Side-chain substitutions in a minibinder for a thioredoxin-like protein

The target was a thioredoxin-like protein from Desulfocapsaceae, possibly a single domain of it.

Target sequence: MSSIKWQTTLGYAEDSAIATRKPILLYFHDKNCIGCREMDKKTMASEEVVNFVNDHLIGLLIDSESKEAYDEYNTIWTPTLIVLDFHGREIQKTVGFHGPDSFLARMLLGTAKVYFAVGEYDAANVQFKKLMEKYPNSTTLPEAIFYHGINGYKQHNDPAALRRACEHLGEKYPESSWAKRATPYANL

Starting binder: MRYKGYDVEIKGNAFSEDVGILTFTFRRGSLEQPIDLLVNVKLMTKKRIMEKLEEAYQIFKLIN

Predicted complex (target, then binder):
Amino acid sequence: MSSIKWQTTLGYAEDSAIATRKPILLYFHDKNCIGCREMDKKTMASEEVVNFVNDHLIGLLIDSESKEAYDEYNTIWTPTLIVLDFHGREIQKTVGFHGPDSFLARMLLGTAKVYFAVGEYDAANVQFKKLMEKYPNSTTLPEAIFYHGINGYKQHNDPAALRRACEHLGEKYPESSWAKRATPYANL
Amino acid sequence: MRYKGYDVEIKGNAFSEDVGILTFTFRRGSLEQPIDLLVNVKLMTKKRIMEKLEEAYQIFKLIN
Repeated sequence: MSSIKWQTTLGYAEDSAIATRKPILLYFHDKNCIGCREMDKKTMASEEVVNFVNDHLIGLLIDSESKEAYDEYNTIWTPTLIVLDFHGREIQKTVGFHGPDSFLARMLLGTAKVYFAVGEYDAANVQFKKLMEKYPNSTTLPEAIFYHGINGYKQHNDPAALRRACEHLGEKYPESSWAKRATPYANL
Repeated sequence: MRYKGYDVEIKGNAFSEDVGILTFTFRRGSLEQPIDLLVNVKLMTKKRIMEKLEEAYQIFKLIN
């Protein structure tokens, strides 16, 4: 069975991310942390997770003694997952243990948001759609629907994508902050 | 960091998005004393963590 190919050097991870145009996944880890041990055992050892990370991300393991990294990314928590774009900008932070499906849903959202932020709207659309189709009960869905609407507008110059996102959020997730953020799109 | 005459290391173990332990380890000379506080991870802003540091300090003083 394969394993995740963790880098340990930020500079090499950044060079690799630029060369491959893959987002970076930071994994803040402490071997004495119970949540980290459970994540390594259940999540990071999952074949689907291993394949996703090795195929779509540059994984960088941040040891508990790396005080500068903890300060730079403003975290004291392990496990912590941070998705960076290819230029090292923080796109998404996730704190605490996550099982395989929750991890994959969050990584699909994170990679979609990286592609969205750098203007790769076709690539972002693929990730948003996969997330919504494969993990329809994930807590990531309200945010995914919101950004997918904006991405569709950007991708096709289609204001109706924004209205459809507003309608979807209003119907399925009316109490979410993302439904509130989408209300300006209601009349498009 | 320095806090009331001690060097203090702060680490967080997050068991979930909501539940975790903050460990405040007070050090001076040969003294090393960890104090653990159960917290809601999502609520731990910088301000709240500093409030927890004071709470940990009072416990530390009580046992030392």

All structures and effects on binding described here are computed estimates, not measurements.

1. The first step combined N13D and V19E, and its predicted effect was positive. On the binder's second strand, Asn13 had rested against target Cys33. Asp13 kept that contact, reached target Ile34 and hydrogen-bonded to the backbone of Ile34 and Gly35. Backbone NH groups at the start of a helix suit a carboxylate, which may explain the gain, although V19E was not tested separately. Binder position 19 had no steady contact before or after, and binder Glu17 lost a hydrogen bond to target His98. This variant became the current lead.

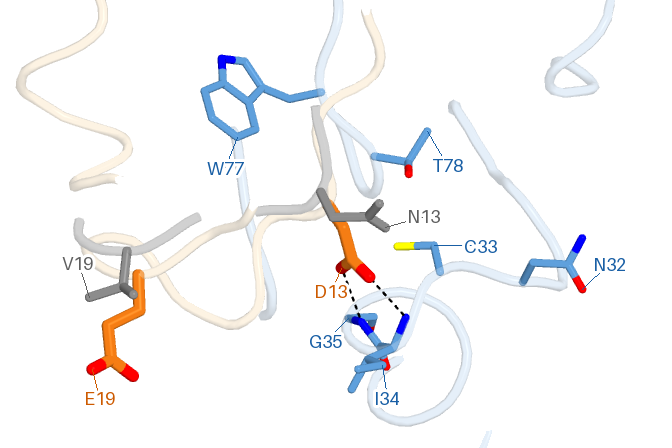
N13D and V19E near target Cys33, Ile34 and Gly35, with old side chains in gray, new ones in orange and target residues in blue. In every panel, a dashed line is a polar contact in that particular model; the discussion ignores those that don't recur across predictions.

2. D13Q with V41S had a negative predicted effect. The binder's longer, neutral Gln13 kept the hydrogen bond to target Ile34 but lost the one to Gly35, and neither it nor binder Phe15 packed against Ile34 any longer. In a binder loop, Ser41 still touched target Trp77, though with less nonpolar surface than valine. Either substitution could have been responsible, and neither was kept.

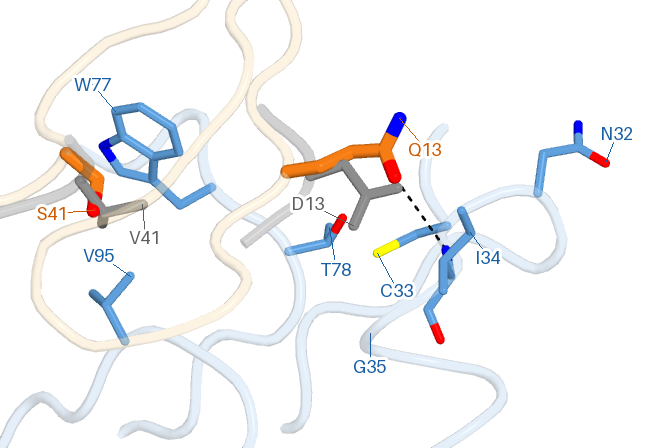
D13Q and V41S with target Cys33, Ile34, Gly35 and Trp77.

3. For K4R, V41I and K61R together, the predicted effect was positive. Binder Val41 had lain against target Trp77, and isoleucine, one carbon larger, also reached target Val95. Fuller coverage of this hydrophobic patch was the likeliest cause, since binder positions 4 and 61 had no steady target contact as lysine or arginine. All three substitutions entered the current lead.

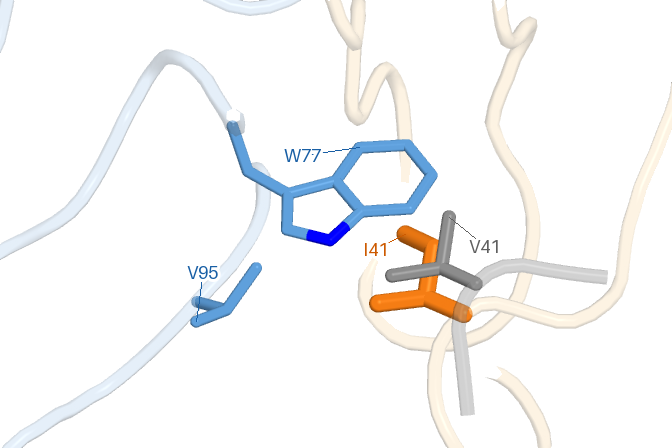
V41I beside target Trp77 and Val95.

4. The next step introduced D36N and L43E, with a positive predicted effect. Neither binder position, 36 in the fourth strand or 43 in a loop, engaged the target steadily before or after, so the contacts did not explain the result. Both substitutions were carried forward.

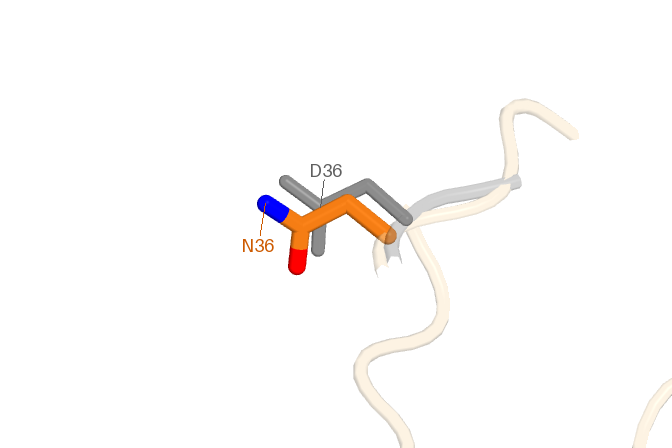
D36N on the binder, with no target residue close enough to be drawn.

5. G12H, L22Y and I49V produced a strongly negative predicted effect. In the current lead, Gly12 formed backbone hydrogen bonds with target Ile76 and Thr78, Leu22 lay against target Trp77, and Ile49 in the binder's helix grazed Ile76. The variant could not be placed reliably on the target. Histidine may have crowded the closely paired backbones, or tyrosine the tryptophan. The current lead stood.

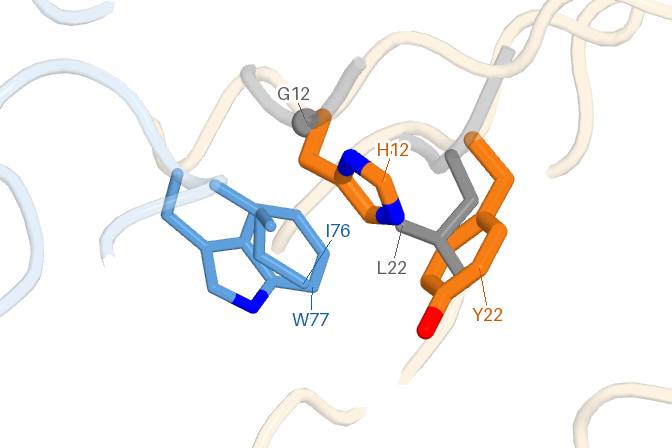
G12H and L22Y near target Ile76 and Trp77.

6. The predicted effect of E9M, D13E and S16F was strongly negative. No dependable bound structure emerged, leaving the new contacts unknown. Methionine could not have preserved the salt bridge from binder Glu9 to target Lys67, and glutamate lengthened the side chain at binder position 13. Phenylalanine added bulk where binder Ser16 had only brushed target Gly96 and Phe97. The set was discarded.

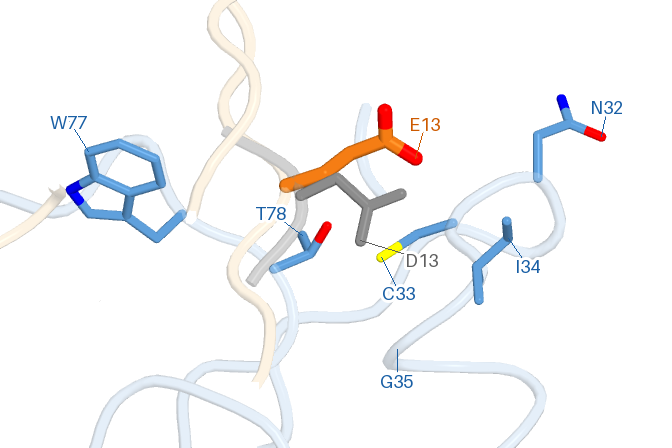
D13E near target Cys33, Ile34 and Gly35.

7. Pairing G12T with D13E gave a strongly negative predicted effect. The binder's placement was again uncertain. Branched threonine, like histidine earlier, may not have fitted where binder Gly12 paired with target Ile76 and Thr78. Glutamate retained the charge of binder Asp13 but may have overshot the backbone of target Ile34 and Gly35. These explanations could not be separated, and the current lead was unchanged.

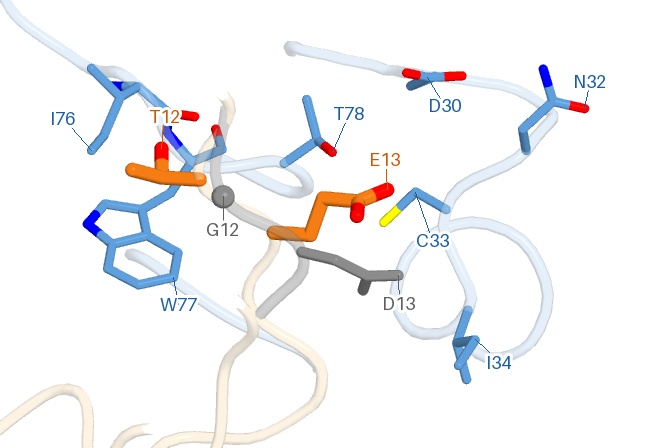
G12T and D13E, overlaid on the earlier design's pose, near target Cys33, Ile34, Ile76 and Thr78.

8. With E9Q, E17Q and L22M, the predicted effect was strongly negative. Binder position 9 exchanged its salt bridge to target Lys67 for a hydrogen bond to target Glu65, which also formed a salt bridge with binder Lys11. Binder Glu17 had packed against target His98 and hydrogen-bonded to Ser102; Gln17 stayed against His98 but bonded instead to that residue and the backbone of target Val95, Gly96 and Phe97. Binder Met22 still met target Trp77. The new hydrogen bonds perhaps failed to offset the removal of the acidic side chains, and the variant was dropped.

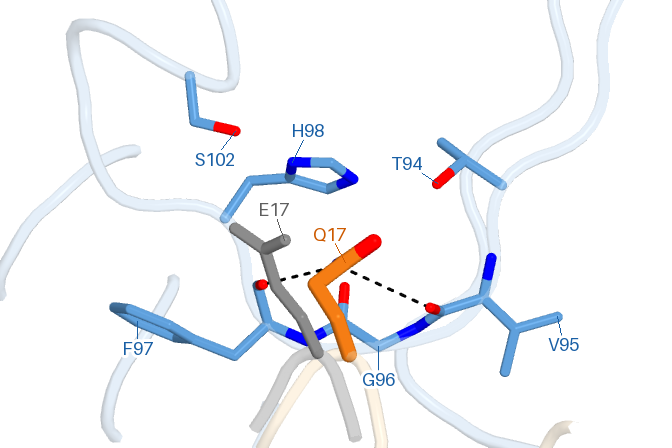
E17Q among target Val95, Gly96, Phe97, His98 and Ser102.

9. Three neighboring loop substitutions, F15L, S16A and E17A, had a strongly negative predicted effect. Binder Leu15 touched target Ile34, as phenylalanine had. The binder's alanines, however, made no steady contact, giving up Ser16's light touch on target Gly96 and Phe97 and Glu17's hold on target His98 and Ser102. The smaller side chains probably left this loop poorly anchored. None was retained.

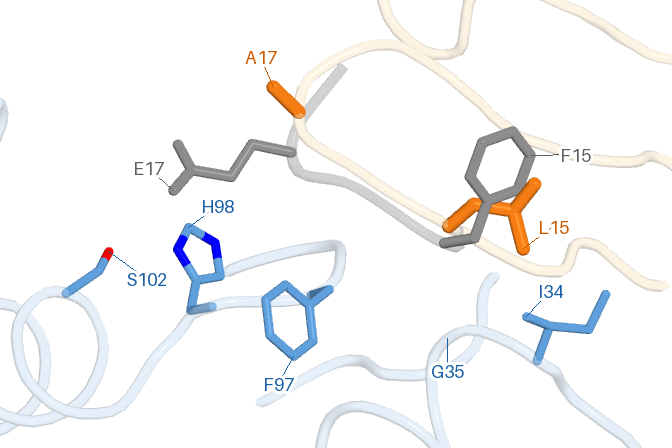
F15L and E17A with target Ile34, His98 and Ser102.

10. F15W and E17Y were tried together, and the predicted effect was strongly negative. Binder Trp15 remained against target Ile34 and binder Tyr17 against target His98, while binder Gly12 gained a backbone hydrogen bond to target Thr78. The bond from position 17 to target Ser102 disappeared, suggesting that aromatic bulk was a poor replacement for the carboxylate, although the larger ring at 15 may have contributed. The current lead was kept.

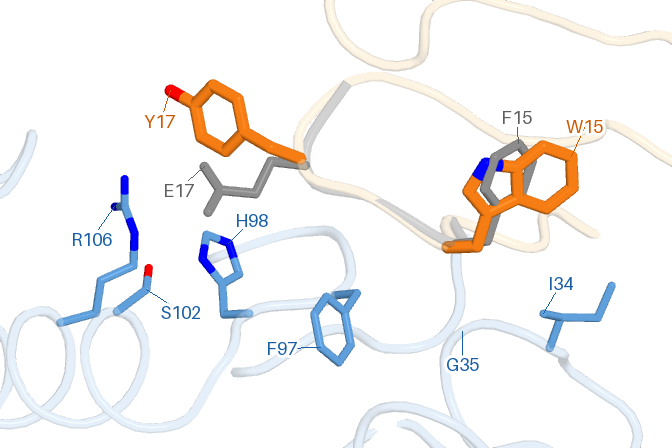
F15W and E17Y near target Ile34, His98 and Ser102.

11. A negative predicted effect followed from I10V and D13N. Binder Val10 packed against target Ile76, which isoleucine had only skimmed, and binder Glu17 regained its hydrogen bond to target His98. Binder Asn13, however, touched only target Cys33, losing the bonds to Ile34 and Gly35, and binder Phe15 slipped off Ile34. Because asparagine nearly matches aspartate in shape, this mirror of step 1 suggested that charge mattered. The pair was not adopted.

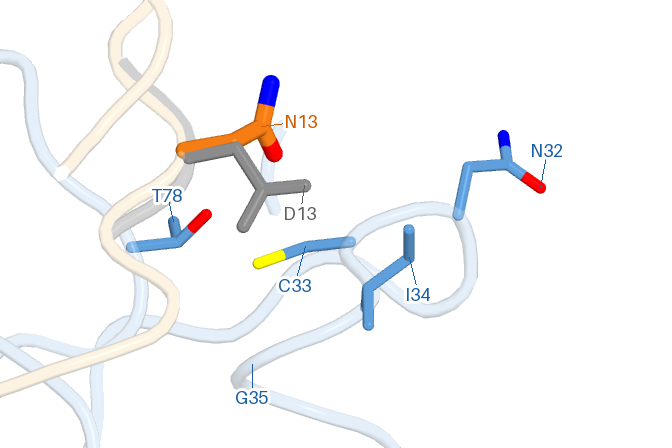
D13N beside target Cys33, Ile34 and Gly35.

12. D13T plus F15L was strongly negative in its predicted effect. Binder Thr13 retained only the contact with target Cys33, and binder Leu15 left target Ile34, merely grazing Phe97. Binder Ala14 lost its backbone hydrogen bond with target Phe97, while binder Glu17 traded target Ser102 for a salt bridge to Arg106. Leucine had reached Ile34 in step 9, so losing aspartate may have loosened the adjoining loop. The current lead remained.

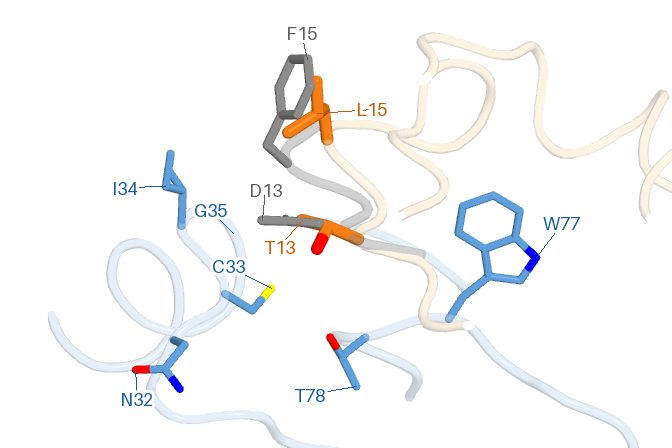
D13T and F15L near target Cys33, Ile34 and Gly35.

13. When I10V, E17G and L22F were combined, the predicted effect was strongly negative. No reliable bound arrangement was found. Glycine removed the binder side chain that had met target His98 and Ser102, and phenylalanine enlarged the one facing target Trp77. Binder Val10, beside target Ile76, had allowed a defined complex in step 11 and seemed the least likely cause. All three were set aside.

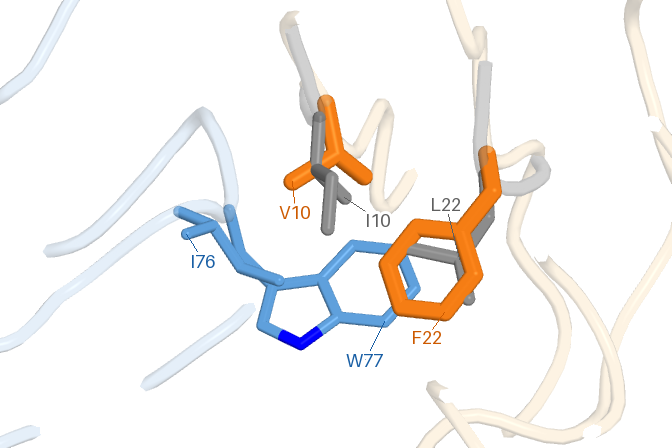
I10V and L22F near target Ile76 and Trp77.

14. This step made D13Q, E17I and I41A, for a strongly negative predicted effect. Binder Gln13 touched only target Cys33, without aspartate's hydrogen bonds. Binder Ile17 abandoned target His98 and Ser102 and just skirted Val95, while binder Ala41 kept contact with target Trp77 alone. Weakening several sites at once plausibly accounted for the decline, and the current lead was retained.

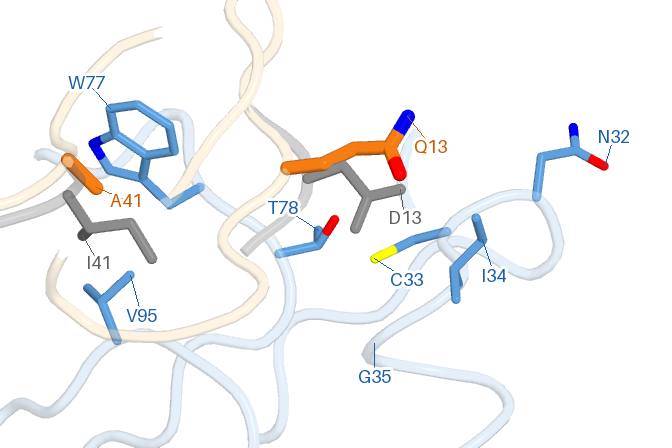
D13Q and I41A with target Cys33, Ile34, Trp77 and Val95.

15. The predicted effect of L22F with I41F was strongly negative. Binder Phe22, in the third strand, added target Ile76 to leucine's contact with Trp77, and binder Phe41 touched target Trp77 and Val95. Elsewhere, binder Met44 lost Trp77 and binder Phe15 lost target Ile34. The two rings may have overfilled the space around the tryptophan and displaced other contacts. Neither was carried forward.

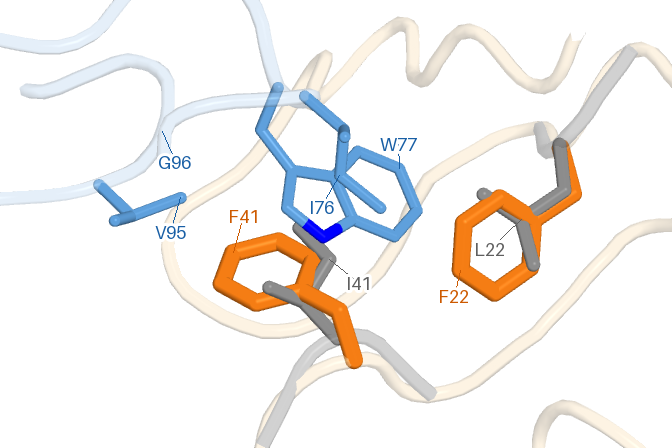
L22F and I41F around target Ile76, Trp77 and Val95.

The best design overall came from step 4 and carried K4R, N13D, V19E, D36N, V41I, L43E and K61R. Its predicted improvement over the starting binder was large, and its interface was modelled with confidence.

Final binder: MRYRGYDVEIKGDAFSEDEGILTFTFRRGSLEQPINLLVNIKEMTKKRIMEKLEEAYQIFRLIN

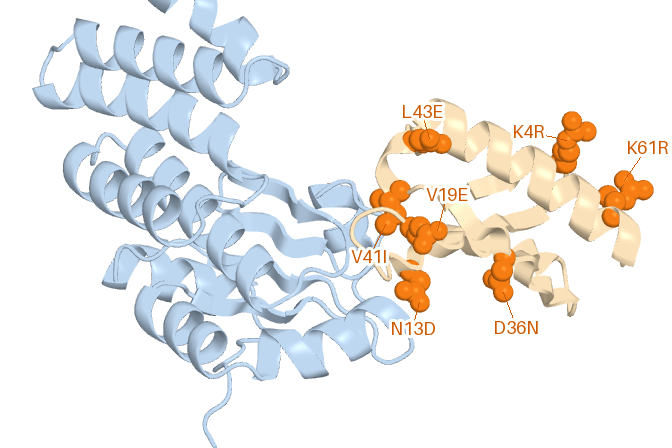
The whole final complex, with the target in pale blue, the binder in pale orange and the side chains that differ from the start as orange spheres.

For this target, the predictions favored a binder strand that paired closely with the target backbone, through Gly12 to target Ile76 and Thr78, and through Ala14 to target Thr78 and Phe97. Between those binder residues, they favored the short, charged Asp13, bonded to the backbone of target Ile34 and Gly35. Target Trp77 was best surrounded by nonaromatic, hydrophobic binder side chains: Ala14, Leu22, Val39, Ile41 and Met44. At the edges, the favored design kept binder Phe15 against target Ile34, Glu9 paired with target Lys67, and Glu17 at target His98 and Ser102.

The predictions disfavored variants with a side chain at binder position 12, a neutral or longer residue at 13, replacements for the glutamates at 9 and 17, or aromatic rings at 22 and 41. Every step combined substitutions, so these preferences remained inferences rather than isolated effects.